The target is the probable LRR receptor-like serine/threonine-protein kinase At1g53430, isoform X1, from Ziziphus jujuba.

Target sequence: MFSSLSNNRLSGSIPATFGNLKLLSSLKLGENNLTGTLPDTLGNLKSLSSLWLQSNYFTGDLPESYANLSGLYSFSISGNFLSGPFPNFIKSWTSIRTLSLYGNNFNGSISPEIFKLPNLANLMISDVSNTSFQFPKEAKSSYMTNL

Starting minibinder: MLDLEEVYEEFKSRPDVEEVISIRLKSFPRKKGLWYVAVGVRREGKKKAFYIVQRVYSEDGKLLKEYKEEVDPEMEEEEVEKLAEKRMEEKMKE

Backbone model:
Amino acid sequence: MFSSLSNNRLSGSIPATFGNLKLLSSLKLGENNLTGTLPDTLGNLKSLSSLWLQSNYFTGDLPESYANLSGLYSFSISGNFLSGPFPNFIKSWTSIRTLSLYGNNFNGSISPEIFKLPNLANLMISDVSNTSFQFPKEAKSSYMTNL
Amino acid sequence: MLDLEEVYEEFKSRPDVEEVISIRLKSFPRKKGLWYVAVGVRREGKKKAFYIVQRVYSEDGKLLKEYKEEVDPEMEEEEVEKLAEKRMEEKMKE
């Protein structure tokens, strides 16, 4: 009776050649068995509005080239094995509405500017290892820590 | 187990795939050994032509079914993406 869901999941890594898909607006690969590091070349995808990579086995850093994804509306990398400093360059994602990074191994501190992003409605960041940040008590900005 | 690059290259090799605007890959928890693939495609040129292409693969990587739907060429890309997502959700209930 064991209907292993792992048999229904994709494996391998994200090919760097996906960065050649100049018109790609949505890449949703969540809840698979994908591994390896994230390709820097996805930072070339100027049309990308949705990037969902949650619940995989990705390692390494979130590439700094992803700062270039200024049209990004929805992003999730939660539930992976990313490491290194919290990717504060995401403060450049001025169109972001949904942002989820919990369940990784980031360290360092989170820039307060991320909580001031003008369109941010859903924020999930509960597993960062630093304690230098406090949520604003009376902020009108929409953020959520429910996970 | 299906490999992401292999699934994508098989999809891209089809003669009616010109441009990829959306890649969504999701398993069907209720149907053992089936995969659901939805990829948005549009043509180059003066006008956009959007296709929602959805594929179902066996656990062994064989293409079992393919659905293709042409959508209004005046539809915005965000609307096409939402429609593709709705179609994927509908197929997941089957």
């Amino acid at each position: 009776m064991f209907s292993s869901l792992s048999n229904n999941r994709l494996s391998g890594s994200i090919p760097a050649t996906f960065g050649n898909l100049k018109l790609l607006s949505s890449l949703k690969l969540g809840e698979n068995n994908l591994t390896g590091t994230l390709p820097d070349t996805l930072g070339n995808l100027k049309s990308l509005s949705s990037l969902w990579l949650q619940s995989n086995y990705f390692t390494g850093d979130l590439p700094e080239s992803y700062a270039n994804l200024s049209g990004l509306y929805s992003f999730s990398i939660s539930g992976n094995f990313l490491s290194g400093p919290f990717p504060n360059f995401i403060k450049s994602w001025t169109s972001i509405r949904t942002l989820s990074l919990y369940g990784n191994n980031f360290n360092g501190s989170i820039s307060p500017e991320i909580f001031k992003l003008p369109n941010l409605a859903n924020l999930m960041i509960s597993d960062v290892s630093n304690t230098s940040f406090q949520f604003p008590k009376e902020a009108k900005s929409s953020y959520m820590t429910n996970l | 187990m299906l490999d992401l690059e292999e699934v994508y290259e098989e999809f891209k090799s089809r003669p009616d795939v010109e441009e990829v605007i959306s890649i969504r890959l999701k398993s069907f928890p209720r149907k053992k050994g089936l995969w659901y693939v939805a990829v948005g495609v549009r043509r180059e040129g003066k006008k956009k032509a959007f296709y929602i292409v959805q594929r179902v693969y066996s656990e062994d990587g064989k293409l079992l079914k393919e659905y293709k739907e042409e959508v209004d060429p005046e539809m915005e890309e965000e609307e096409v993406e939402k429609l593709a997502e709705k179609r994927m959700e509908e197929k997941m209930k089957e």

All structures here are predicted, and every change in binding is a model's judgment of those interfaces rather than a measurement.

The first candidate combines E5S and E19M, and is predicted to be severely damaging. In the starting binder, E5 in the first helix rests against target P15, and E19 in the first strand against target L23. The variant has no reliable docked arrangement, so its contacts can't be read and neither substitution can be singled out. The starting design remains the current lead.

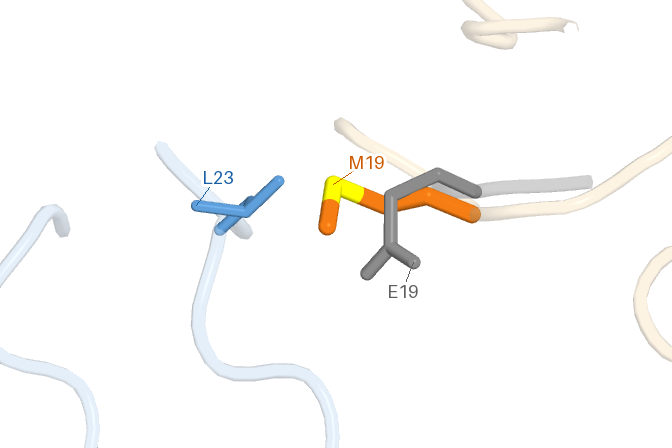
E19M near target L23, with the variant overlaid on the earlier design's pose: old side chain gray, new one orange, target residues blue. In every panel, a dashed line is a polar contact in that particular model; the description keeps to bonds found in a majority of the models.

L25A, in the binder's first strand, is predicted to be strongly advantageous. The leucine touches target L10 and L29. Alanine gives up L29 but keeps L10 and the backbone hydrogen bond to target K28. Binder S27 also shifts from target N8 to R9, and binder I21 leaves target L23. Perhaps the smaller side chain lets the strand settle more comfortably. This becomes the current lead, and later candidates carry A25.

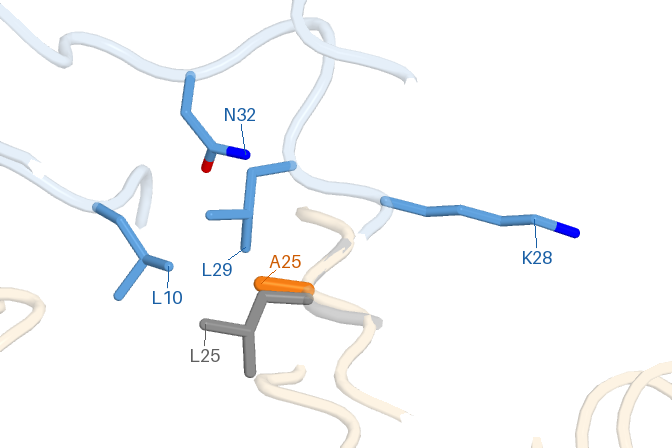
L25A with target L10, K28, L29 and N32.

Pairing I21Q with I23W is predicted to be very damaging. Both strand positions keep their backbone hydrogen bonds, but binder I23 had been nestled against target F18, L24 and L27, and tryptophan trades all of these for target L29. The large ring probably fits this hydrophobic patch poorly, though the glutamine may share the blame.

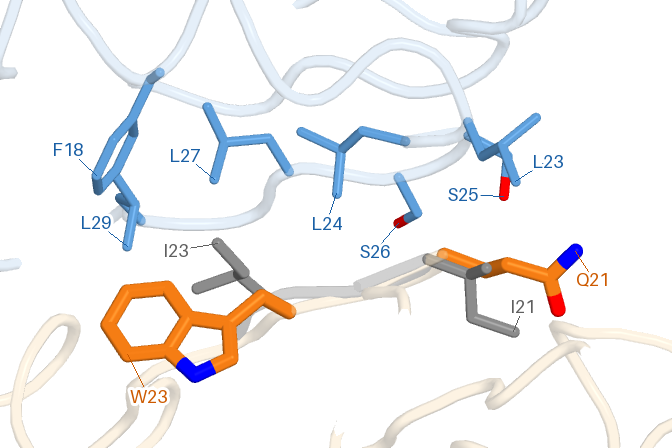
I23W and I21Q with target F18, L23, L24, L27 and L29.

D3E is predicted to be tolerated, with no real change. This binder loop residue only grazes target S11 and G12, and the longer glutamate grazes target L10 and S11 instead. The same charge at a marginal position would be expected to matter little. It isn't carried forward.

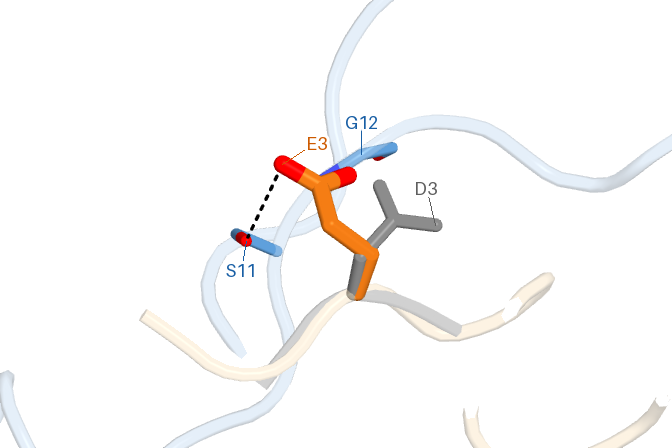
D3E beside target S11 and G12.

For Y8W with E77D, the prediction is also neutral. Tryptophan in the binder's first helix covers target F18 and L21 just as tyrosine does, so either aromatic seems to serve. In the second helix, the shorter aspartate loses the hydrogen bond from binder E77 to target S25, with no evident net cost. The current lead stays.

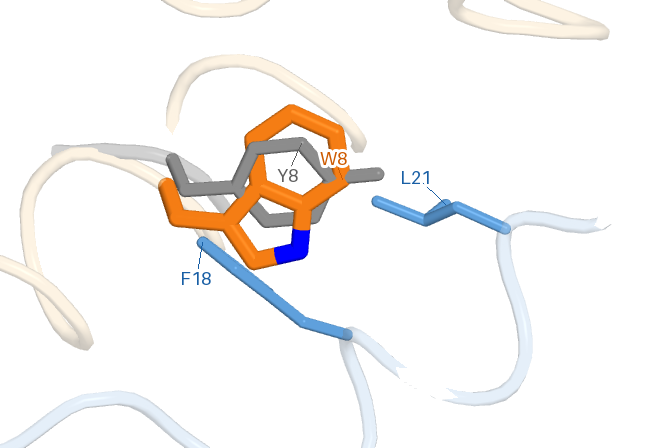
Y8W with target F18 and L21.

E5Y together with S27E is predicted to do heavy damage. Binder E5 lies on target P15, while binder S27 touches target R9 and hydrogen-bonds to the backbone of target N8. Both replacements are bulkier, but the model finds no convincing way to dock the variant, which leaves the cause open.

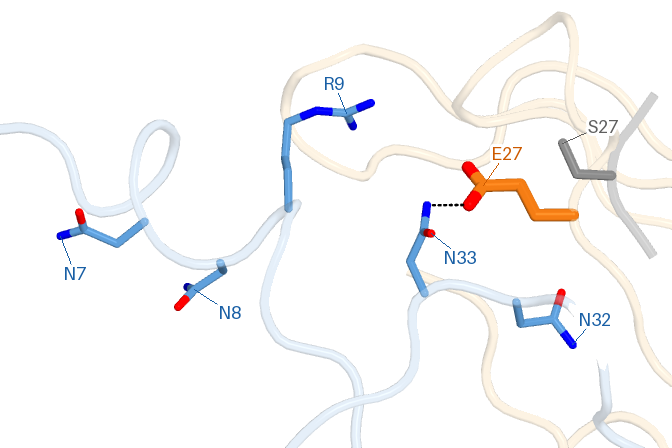
S27E near target N7, N8, R9 and N32.

The candidate with L2V and V20L is predicted to be advantageous. In the binder's N-terminal loop, valine preserves the packing against target L10 and the hydrogen bonds to target S11. Binder position 20, which merely brushed target L23 and L24, now forms a backbone hydrogen bond with target L24. Binder I21 regains target L23 and binder L34 reaches target L10, while binder I23 leaves target F18 and binder E81 swaps target S26 and K28 for S25. Better strand pairing may explain the gain, but neither substitution is tested alone. Both join A25 in the current lead.

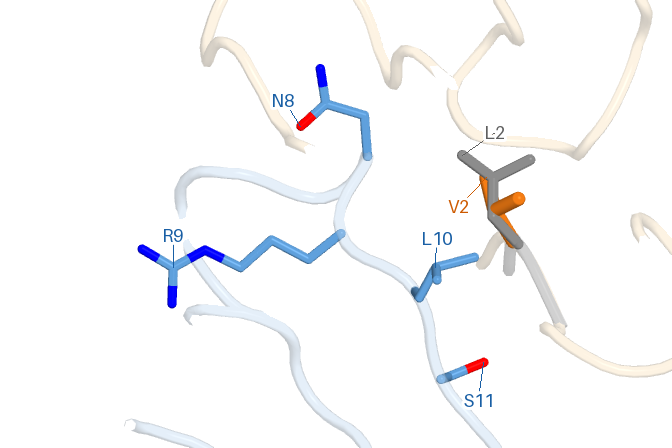
L2V with target N8, R9, L10 and S11.

R24E is predicted to be damaging. Binder R24, on the first strand, lies against target K28, placing like charges together, so glutamate looks attractive on paper. It still packs there but forms no salt bridge of its own, although binder E85 gains one with that lysine. The contacts don't explain the loss, and the arginine stays.

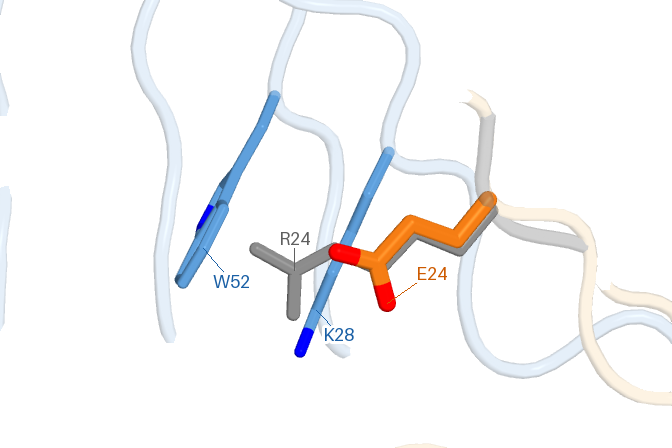
R24E with target K28 and W52.

Combining I21V with R24E is likewise predicted to be damaging. Valine retains the backbone hydrogen bonds to target S25 and S26 but no longer reaches target L23, and glutamate again lies along target K28. Since R24E is already unfavorable alone, this candidate can't establish what the valine does.

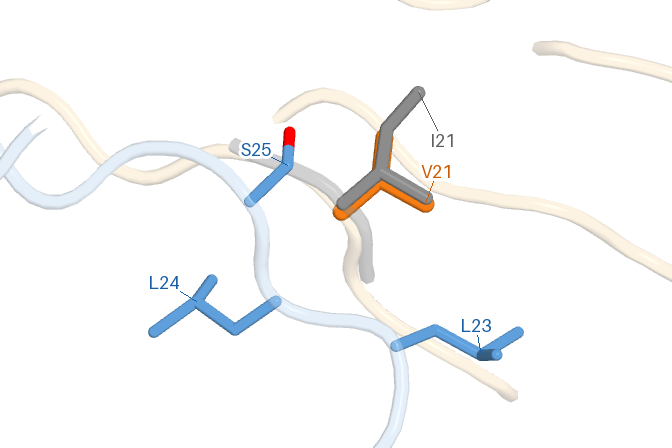
I21V beside target L23, L24 and S25.

With Y8L and I23L, the predicted damage is large. Binder L8 still touches target F18 and L21. At binder position 23, leucine keeps target L27 and picks up F18 and L29, but lets go of target L24. Binder L20 also loses its backbone hydrogen bond to that same residue. The strand edge looks disturbed, though either substitution could contribute.

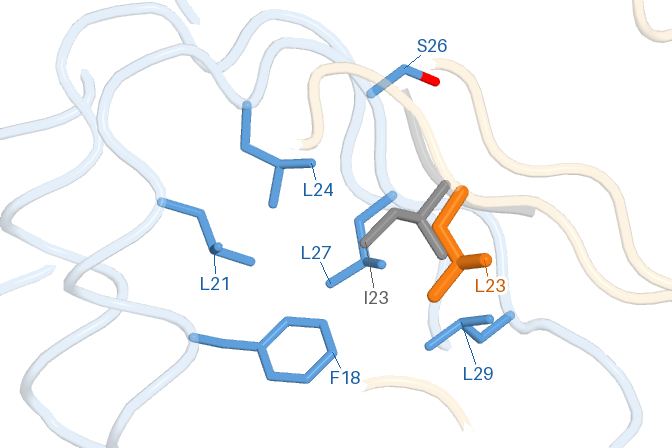
I23L with target F18, L21, L24, L27 and L29.

I23L alone is predicted to be severely damaging too, so the tyrosine change isn't needed for a loss this large. Again the side chain moves from target L24 toward L29, and the backbone bond between binder L20 and target L24 disappears. Leucine and isoleucine have the same size, which points to shape: isoleucine branches at the beta carbon, favors strands, and may hold this segment in position for pairing.

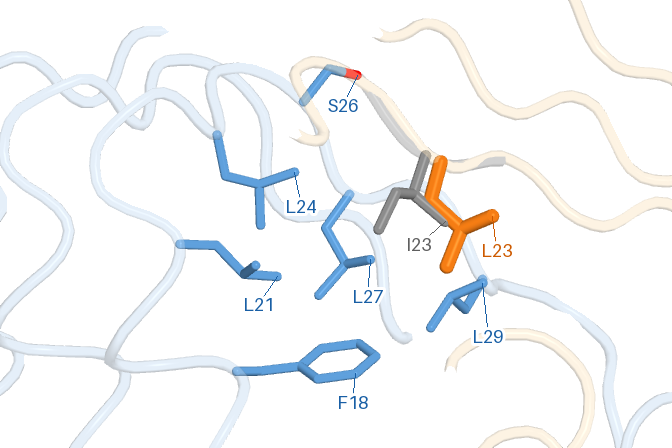
I23L among target F18, L24, S26, L27 and L29.

On its own, I21V is predicted to be damaging. The backbone hydrogen bonds survive, but removing a methyl group costs the contact with target L23. Binder M1 gains target S11 and binder I23 regains target F18, evidently without making up for it. In the current lead, isoleucine's extra reach seems to matter.

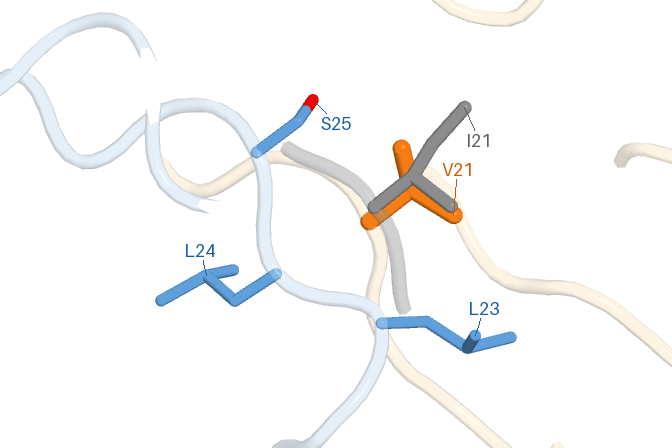
I21V with target L23, L24 and S25.

I23L plus S27G brings a prediction of major damage. Binder position 23 once more loses target L24, and binder L20 loses its backbone bond there. Glycine gives up the serine's contact with target R9 and only skims target N8 and N32. Because I23L alone is so costly, little can be concluded about glycine.

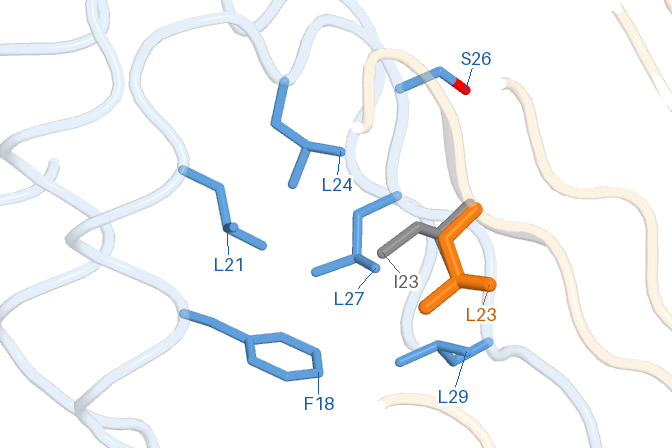
I23L near target F18, L24, L27 and L29.

I21V with K48L is predicted to be highly damaging, more so than I21V alone. Valine loses target L23 as before. Binder position 48, in the third strand, makes no lasting target contact as either residue, yet the hydrogen bonds from binder A25 to target N32 and from binder E81 to target S25 vanish. The extra cost may be indirect, through a change in how the binder folds or sits.

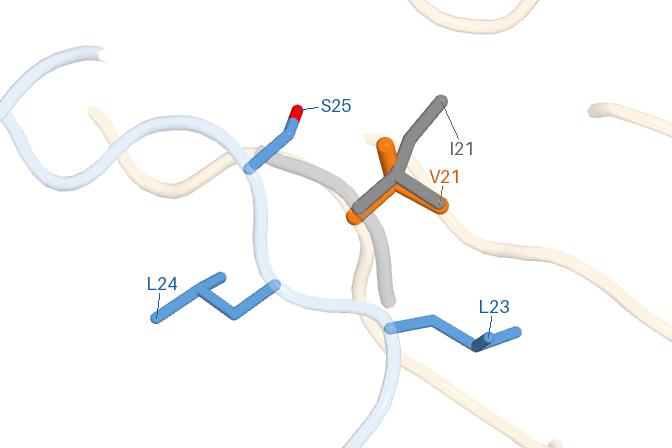
I21V next to target L23, L24 and S25.

When I21V is paired with E85D, the result is predicted to be damaging, in line with valine alone. Neither acid at position 85, in the binder's second helix, holds a steady contact with the target. The missing contact with target L23 is again the likeliest cause.

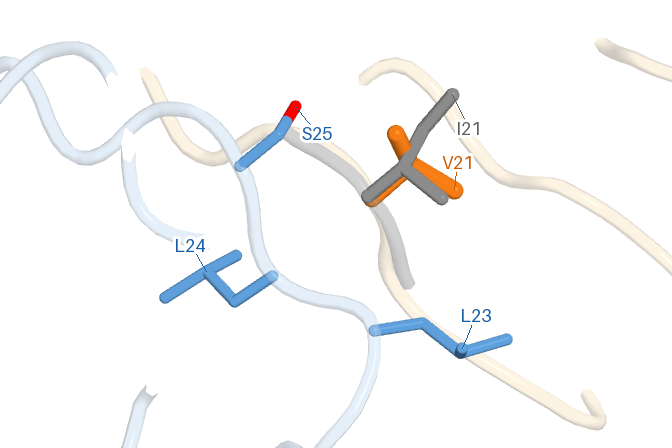
I21V and the nearby target residues L23, L24 and S25.

D3E with R24E is predicted to be damaging. Binder position 3 stays peripheral, near target L10 and S11, and binder E24 still rests on target K28. D3E was neutral earlier and R24E unfavorable, so the charge reversal is the probable culprit, though the contacts again don't show why.

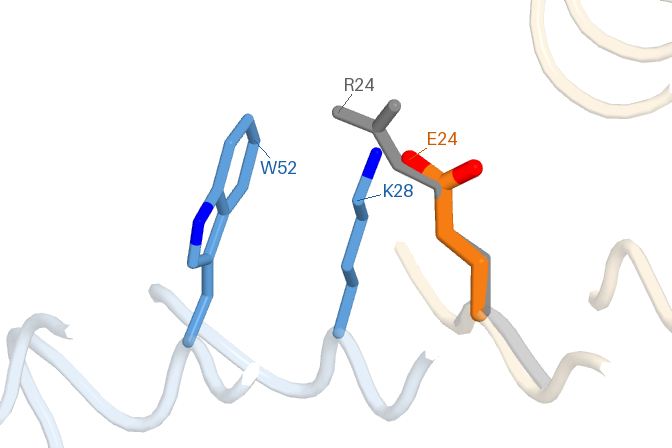
R24E beside target K28 and W52.

R30K and E77K together are predicted to be tolerated, leaving binding essentially unchanged. Binder loop position 30 has no persistent target contact with either side chain. Binder K77 lies against target S25, which the glutamate only brushed, with no apparent benefit. Neither substitution is kept.

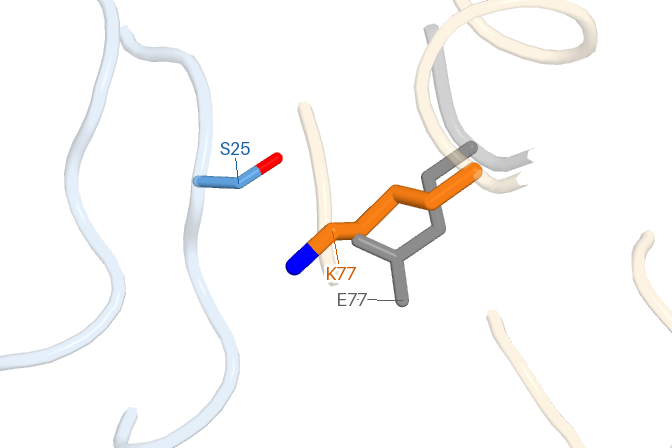
E77K beside target S25.

The best design overall carries L2V, V20L and L25A. It has a confidently modelled interface and is predicted to be a large improvement on the start.

Final minibinder: MVDLEEVYEEFKSRPDVEELISIRAKSFPRKKGLWYVAVGVRREGKKKAFYIVQRVYSEDGKLLKEYKEEVDPEMEEEEVEKLAEKRMEEKMKE

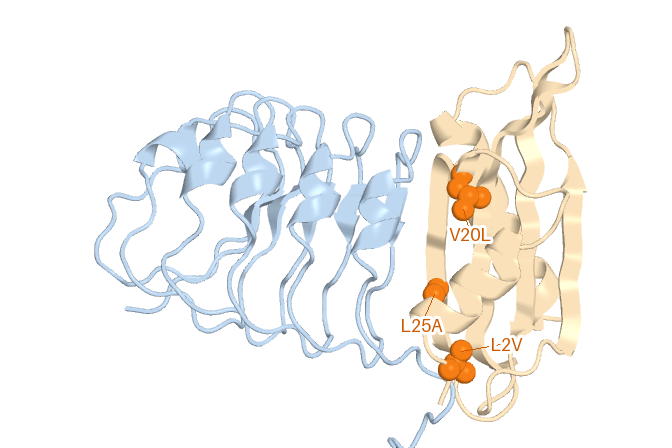
The final complex, with the target pale blue, the binder pale orange and the side chains that differ from the start as orange spheres.

For this target, the predictions favor a binder strand whose positions 20, 21, 23 and 25 pair backbone to backbone with the target stretch from L24 to K28. Side-chain shape along that strand matters: isoleucine at 21 to reach target L23, isoleucine at 23 against target L24 and L27, and a small alanine at 25 beside target L10. Leucine at 20 and valine at 2 are favored as a pair. Arginine at 24 is preferred to glutamate despite the neighboring target K28.

Alongside the strand, binder V2 and L4 hydrogen-bond to target S11, and L4 supplies hydrophobic cover for target L10, I14, P15 and F18. Tyrosine or tryptophan at binder position 8 suits target F18 and L21. Binder positions 3, 30 and 77 appear to accept the charged replacements tried.

The predictions argue against leucine at binder position 23, valine at 21 and glutamate at 24. Tryptophan at 23, leucine at 48 and replacements for E5 also deserve caution, though each is seen only alongside another substitution.